Designing a nanobody against Sm D2

The target is small nuclear ribonucleoprotein Sm D2: QEDEEEFQKGPLSVLMHSVKNNSQVLINVRNNHKLLARVKAFDRHCNMVLENVKEMWTEVPKSGKGKKAAKPVNKDRFVSKMFLRGDSVIIVMRNP

The starting binder is a nanobody: EVQLVESGGGLVQAGGSLRLSCVASGIRIGKNMMAWYRQPPGNERDWVATIIGGKTYYADSVKGRFTVSRDNAKNTLYLQMNSLEPEDTATYYCWDSRKDIWGQGTLVTVSS

Modelled complex:
């Protein structure tokens, strides 16, 4: 268990908690997507292997010919396994 | 200067096997997180496999067919690809977590 003591305290403890308890985290990603997922593995740079991922985002459809913007539409998808690079992560939060 | 160089790609018939190599220079690969990605023609780069320490993780589409490993003495990451399908056609890239760097890629073409 490399670096387990290091991750029991400090900013990566949210990820360690998810690994230990198979619990969900909510992740804000720089492409304005949110991920609800369980963390299977991670490193000190917040690179992560995620499982049972619900990816959520909002799109604004192009309104062809018209004077006003279309209303935003909420989208989601489910992904069984995902690898997330840490450089894409804005914030990671516990999901109570 | 840190570099990753992929090799081992080529043309192979469906059902065949290839072993890709990613040789690192300027950095020692050890227990750090490294990954393989692939980019099919006209599509985005997709995750294939990750290794960290002694543990490995695979995308569902390749699990059971592909194996990631590394040889620290040769400073090389490997991807063994078995039971290849035309859908595995892509440029394959290796990636290192510490420097956030990619190799130039190696093309795999699987024909039926």
């Amino acid at each position: 268990q490399e670096d387990e003591e290091e991750f029991q305290k400090g900013p990566l403890s949210v990820l360690m908690h998810s690994v230990k308890n198979n619990s969900q985290v909510l992740i804000n990603v720089r492409n304005n997507h949110k991920l609800l997922a369980r963390v299977k593995a991670f490193d000190r740079h917040c690179n992560m292997v995620l499982e049972n991922v619900k990816e959520m985002w909002t799109e604004v459809p192009k309104s062809g010919k018209g004077k006003k913007a279309a209303k935003p539409v909420n989208k989601d998808r489910f992904v069984s396994k995902m690898f997330l690079r840490g450089d894409s992560v804005i914030i990671v939060m516990r999901n109570p | 200067e840190v570099q990753l160089v992929e090799s081992g790609g080529g043309l192979v018939q469906a059902g065949g096997s290839l072993r890709l190599s990613c040789v690192a220079s300027g950095i020692r690969i050890g227990k750090n997180m490294m990954a393989w990605y692939r980019q099919p023609p006209g599509n985005e780069r997709d995750w294939v496999a990750t290794i960290i320490g002694g543990k490995t993780y695979y995308a569902d589409s390749v699990k059971g067919r592909f194996t990631v490993s590394r040889d620290n003495a040769k400073n090389t990451l490997y991807l063994q690809m078995n039971s290849l399908e035309p859908e595995d056609t892509a440029t394959y890239y290796c990636w290192d977590s510490r420097k956030d760097i990619w190799g130039q890629g190696t093309l795999v073409t699987v024909s039926s």

The site centers on target strands bearing hydrophobic A41, F42, V49, M82 and F83, alongside polar or charged K40, D43, R44, H45, N47, K81, R85 and D87. The nanobody meets it with both its framework and its binding loops, CDR1 to CDR3. Numbering runs sequentially along each chain, not by an antibody scheme.

Each variant makes swaps in the template, the best binder so far. All structures and outcomes are computed predictions, and experiments might show something different.

1. Following I52P and S97T, the complex shows severely impaired predicted binding. In the template, I52 grazes target A41, F42 and D43, while S97 hydrogen-bonds to D43. The variant cannot be placed reliably. Proline may distort CDR2, but either swap could be responsible, and neither is kept.

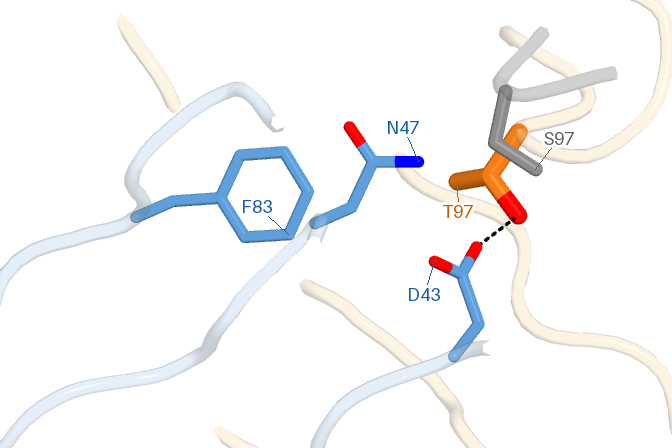
S97T near target D43, N47 and F83, with the old side chain gray, the new one orange and target residues blue. Only one of the repeated predictions is pictured each time, with dashes for its possible hydrogen bonds; some don't hold up in repeat predictions, and the text doesn't count them.

2. The predicted effect of T50E and W95L is that binding gets much weaker. Binder T50 rests against target V49 and F83, and binder W95 against N47, F83 and R85. No dependable pose emerges, plausibly because glutamate brings charge to a hydrophobic patch while leucine covers less of it. The template stands.

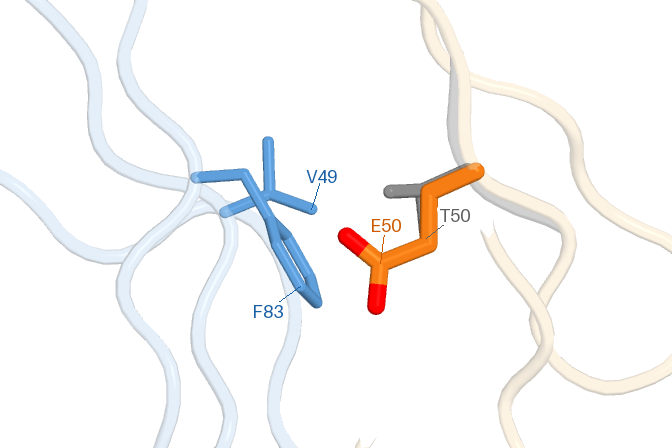
T50E, overlaid on the earlier design's pose, with target V49 and F83.

3. With the template as the baseline, Y57K and D100A sharply lower predicted affinity. They remove a ring lying on target A41 and V49 and a salt bridge to target R85. Either loss could matter, though the new contacts are uncertain. Both swaps are dropped.

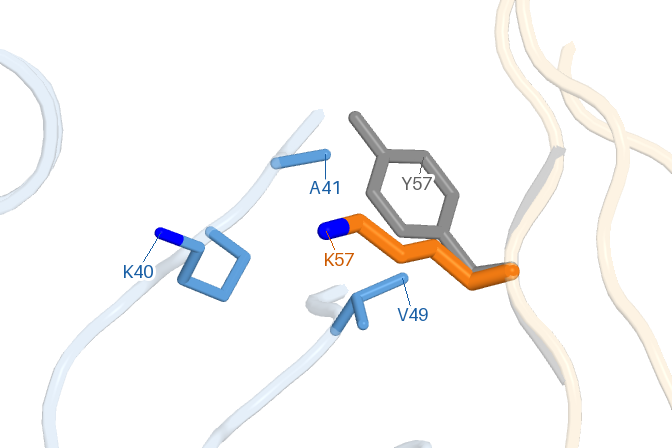
Y57K, overlaid on the earlier design's pose, with target K40, A41 and V49.

4. Due to K31R and I52R, the modelled interaction is badly undermined. Binder K31 has no consistent partner, and I52 only brushes target A41, F42 and D43. A long, charged arginine may not fit at 52, but without a trustworthy pose this remains a guess. The template is unchanged.

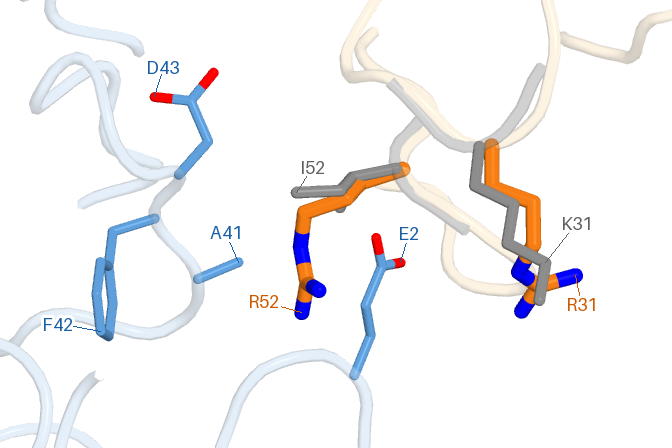
I52R and K31R, overlaid on the earlier design's pose, with target E2, A41, F42 and D43.

5. Y57F and Y58E, when placed in the template, favorably shift predicted binding. In CDR2, F57 keeps the contacts with target A41 and V49 and adds K40, while position 58 skims target K81 before and after. Shedding the hydroxyl may suit the ring's largely nonpolar surroundings, although neither swap is tested alone. Both enter the template.

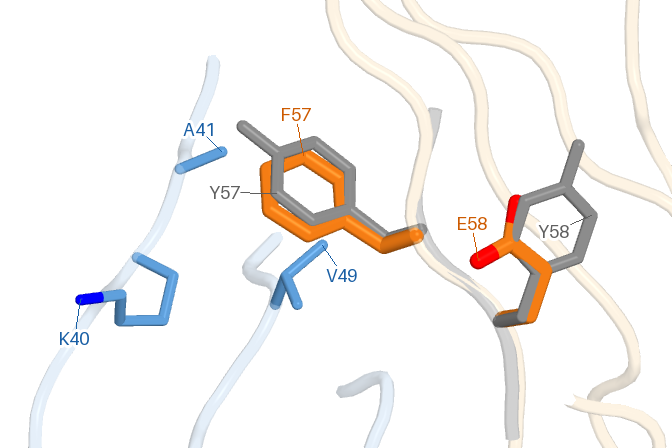
Y57F and Y58E with target K40, A41 and V49.

6. Following T50L and W95N, computed binding is greatly impaired. Template T50 touches target V49 and F83, and W95 touches target N47 and F83. The variant's placement is unresolved. Leucine may be too bulky despite being hydrophobic, and small, polar asparagine is unlikely to replace tryptophan's broad face. Neither is kept.

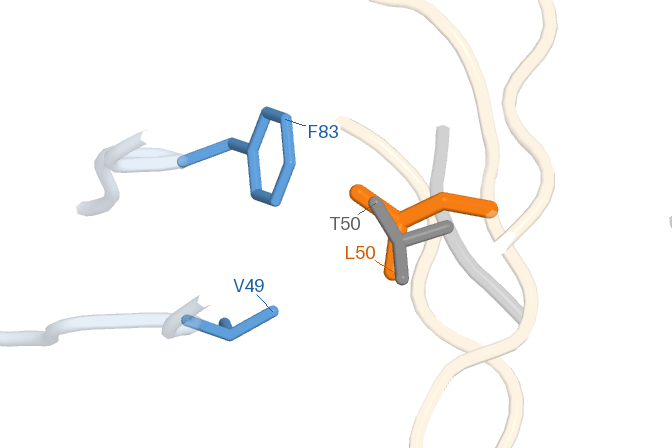
T50L with target V49 and F83.

7. The likely effect of S97R and D100N is that predicted binding gets much weaker. In the template's CDR3, S97 hydrogen-bonds to target D43, and D100 pairs with target R85 while lying near the like-charged D87. No reliable pose results. Arginine may crowd the site, or neutralizing D100 may cost more attraction than it relieves repulsion. The template stays.

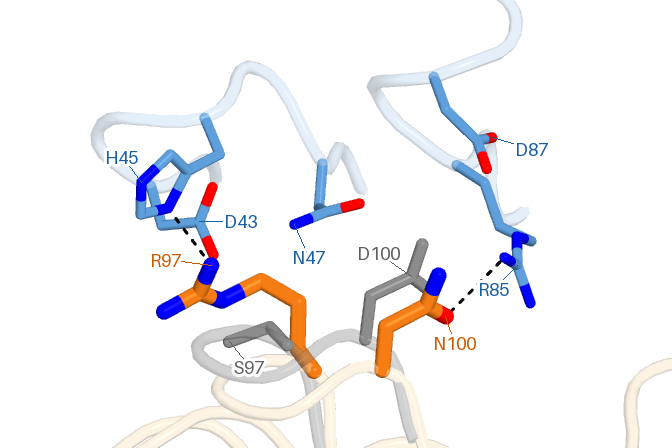
S97R and D100N with target D43, H45, N47, R85 and D87.

8. Relative to the template, T50V and F57M lower expected affinity steeply. Binder T50 sits against target V49 and F83, and F57 against target K40, A41 and V49. Valine is about threonine's size but lacks its hydroxyl, and methionine trades a flat ring for a flexible chain. With the new arrangement uncertain, either could be the cause, and both are discarded.

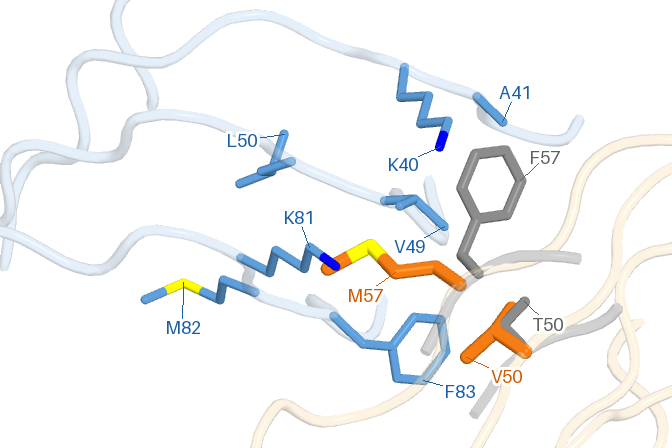
F57M and T50V with target K40, A41, V49, L50, K81, M82 and F83.

9. Due to K55R and R98E, the predicted interaction is reinforced. Binder K55 has no steady contact, whereas R55 hydrogen-bonds to the backbone of target K40. Binder R98 merely grazes target H45, whereas E98 hydrogen-bonds to it and forms a salt bridge with target R44. These gains appear to outweigh E98's closeness to acidic target D43 and the loss of F57's contact with target K40. Both swaps carry forward.

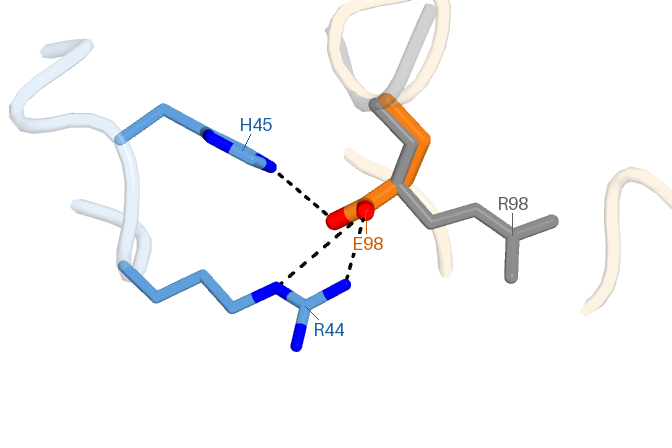
R98E with target R44 and H45.

10. E58Y and E98R, when placed in the template, unfavorably shift modelled binding. Both restore starting residues. Position 58 still only brushes target K81, but R98 loses the bonds to target R44 and H45. That makes 98 the likelier cause, consistent with an acid suiting this target loop. The template keeps both glutamates.

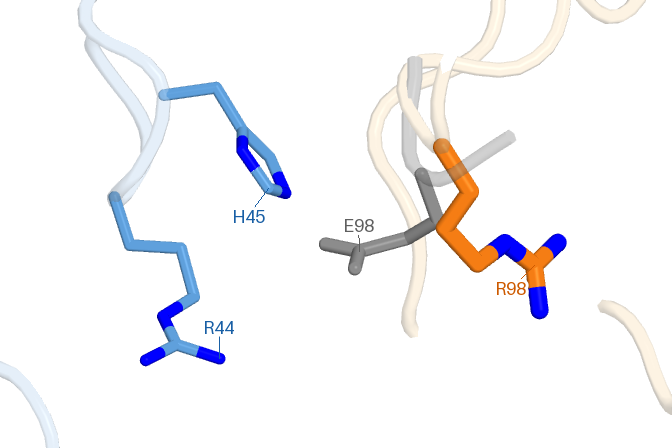
E98R with target R44 and H45.

11. Following S97R and D100N, now made alongside R55 and E98, predicted binding is again severely impaired. The swaps replace the serine bonded to target D43 and the aspartate paired with target R85, and no credible pose emerges. The newer contacts apparently cannot compensate, so the template stands.

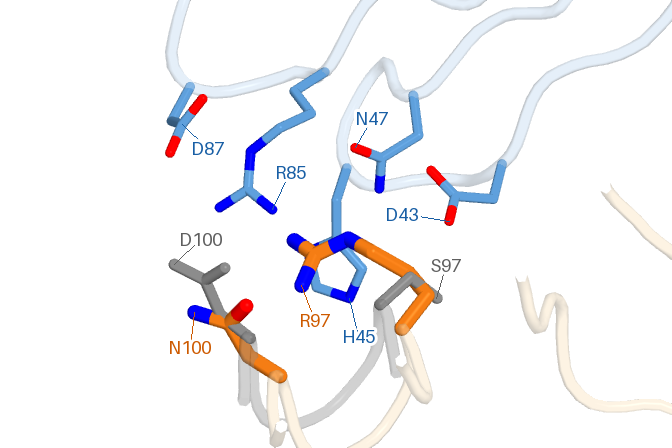
S97R and D100N with target D43, H45, N47, R85 and D87.

12. The expected effect of S97T and D100A is that binding gets far weaker. Binder T97 retains the hydrogen bond to target D43 and adds contact with N47. Binder A100 escapes the repulsion of target D87 but gives up the salt bridge to R85. The lost bridge is the more evident explanation, although threonine is not cleared, since it also appears in variant 1. Neither is kept.

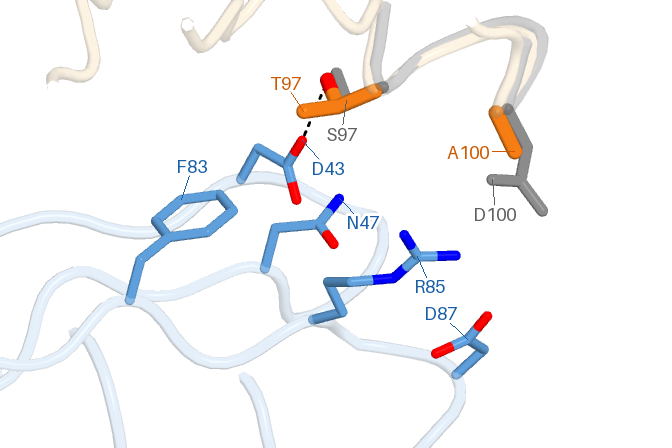
S97T and D100A with target D43, N47, F83, R85 and D87.

13. With the template as the baseline, F57H and E98A lower computed affinity. Binder H57 holds target V49 but loses A41, and A98 only skims target H45, forfeiting the bonds to it and R44. Binder R55 also loses its bond to target K40. A more polar ring and a missing charge may both contribute. The template is retained.

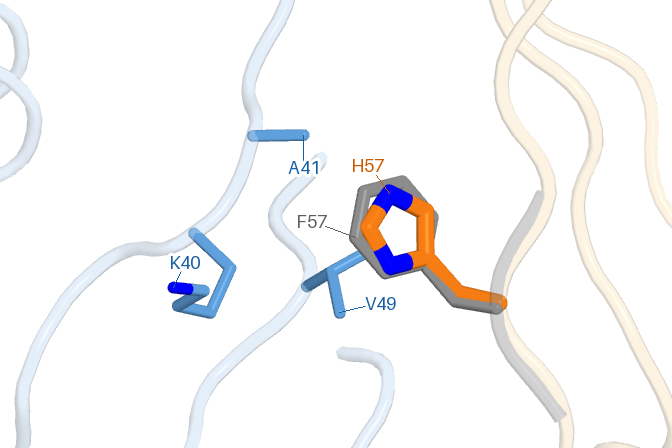
F57H with target K40, A41 and V49.

14. Due to F57L and E98D, the modelled interaction is heavily undermined. Binder L57 touches target K40 and V49 but not A41. The shorter D98 still bonds to target H45 and lies near D43, yet loses the R44 salt bridge. Elsewhere, binder W47 exchanges target M82 for V49, I52 gains target D43, and E58 gains a backbone hydrogen bond with target K81. Ring shape and acid reach may matter, but these contacts do not explain a larger drop than in variant 13. Both swaps are dropped.

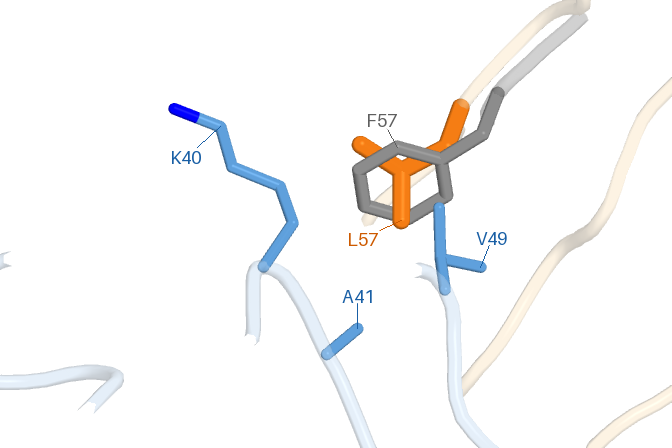
F57L with target K40, A41 and V49.

15. M33T and E58F, when placed in the template, favorably shift predicted binding. In CDR1, M33 lies against target F42, D43, N47 and F83; the smaller T33 keeps F83 and hydrogen-bonds to D43. Position 58 still grazes target K81. Binder Y37 gains a hydrogen bond to target R85, and I52 settles onto target A41 and F42. Meanwhile, binder T50 and W95 lose target V49 and N47 respectively, and S97 loses its bond to target D43. Threonine may let the interface resettle, though the credit cannot be separated. Both swaps carry forward.

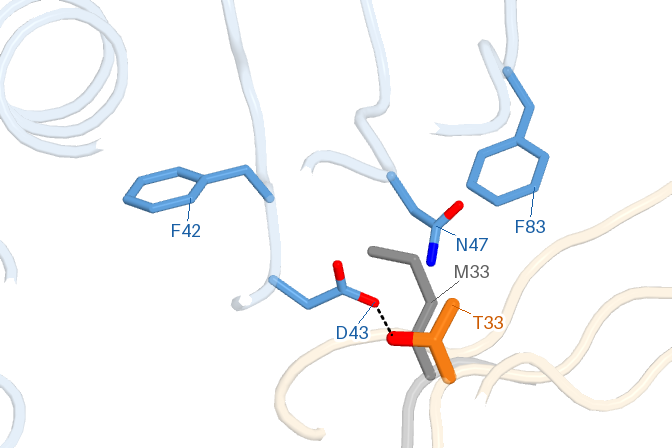
M33T with target F42, D43, N47 and F83.

16. Following W95F and S97H, the complex shows greatly impaired predicted binding. Binder F95 keeps target R85 but loses F83. Where S97 lightly touches target D43, H45 and N47, H97 presses on target F83 and R85, and binder Y37 and W102 both lose R85. A smaller ring beside a bulkier neighbor seems to disrupt this cluster. Neither is kept.

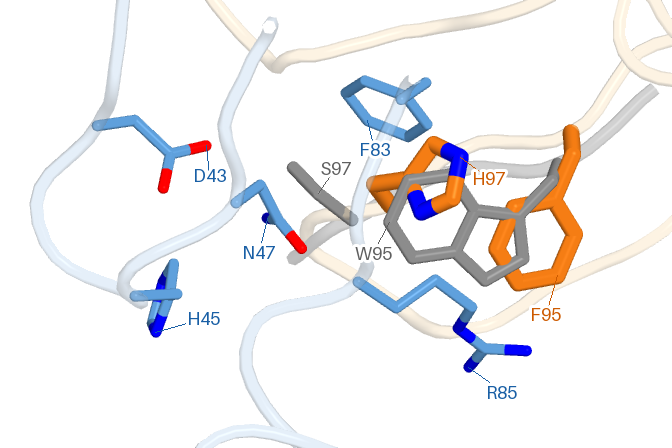
S97H and W95F with target D43, H45, N47, F83 and R85.

The best design is variant 15, carrying M33T, K55R, Y57F, Y58F and R98E relative to the start. Its interface is confidently modelled, and its predicted binding is far better than the starting design's.

Its sequence is: EVQLVESGGGLVQAGGSLRLSCVASGIRIGKNTMAWYRQPPGNERDWVATIIGGRTFFADSVKGRFTVSRDNAKNTLYLQMNSLEPEDTATYYCWDSEKDIWGQGTLVTVSS

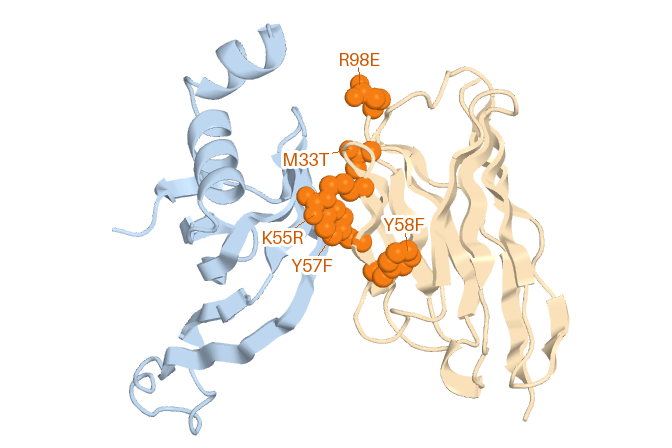
The final complex, with the target pale blue, the binder pale orange and side chains that differ from the start as orange spheres.

The predictions favor a binder that surrounds target F83 with large aromatics, W47 and W95, and small side chains, T33, A35 and T50. Beside these, binder I52 and F57 cover the hydrophobic patch around target A41.

Around that core, they favor matched polar partners: binder T33 for target D43, Y37 for target R85, R55 for the backbone of target K40, and E98 for target R44 and H45. Small S97 and acidic D100 are worth retaining, although the latter's salt bridge is not evident in the final model. Position 58 makes little contact and appears more tolerant.

They disfavor variants that shrink binder W95, enlarge S97, replace T50, neutralize D100, put proline or arginine at 52, abandon the six-membered ring at 57, or shorten or remove the acid at 98. Because the swaps come in pairs, each of these single-position preferences remains an inference.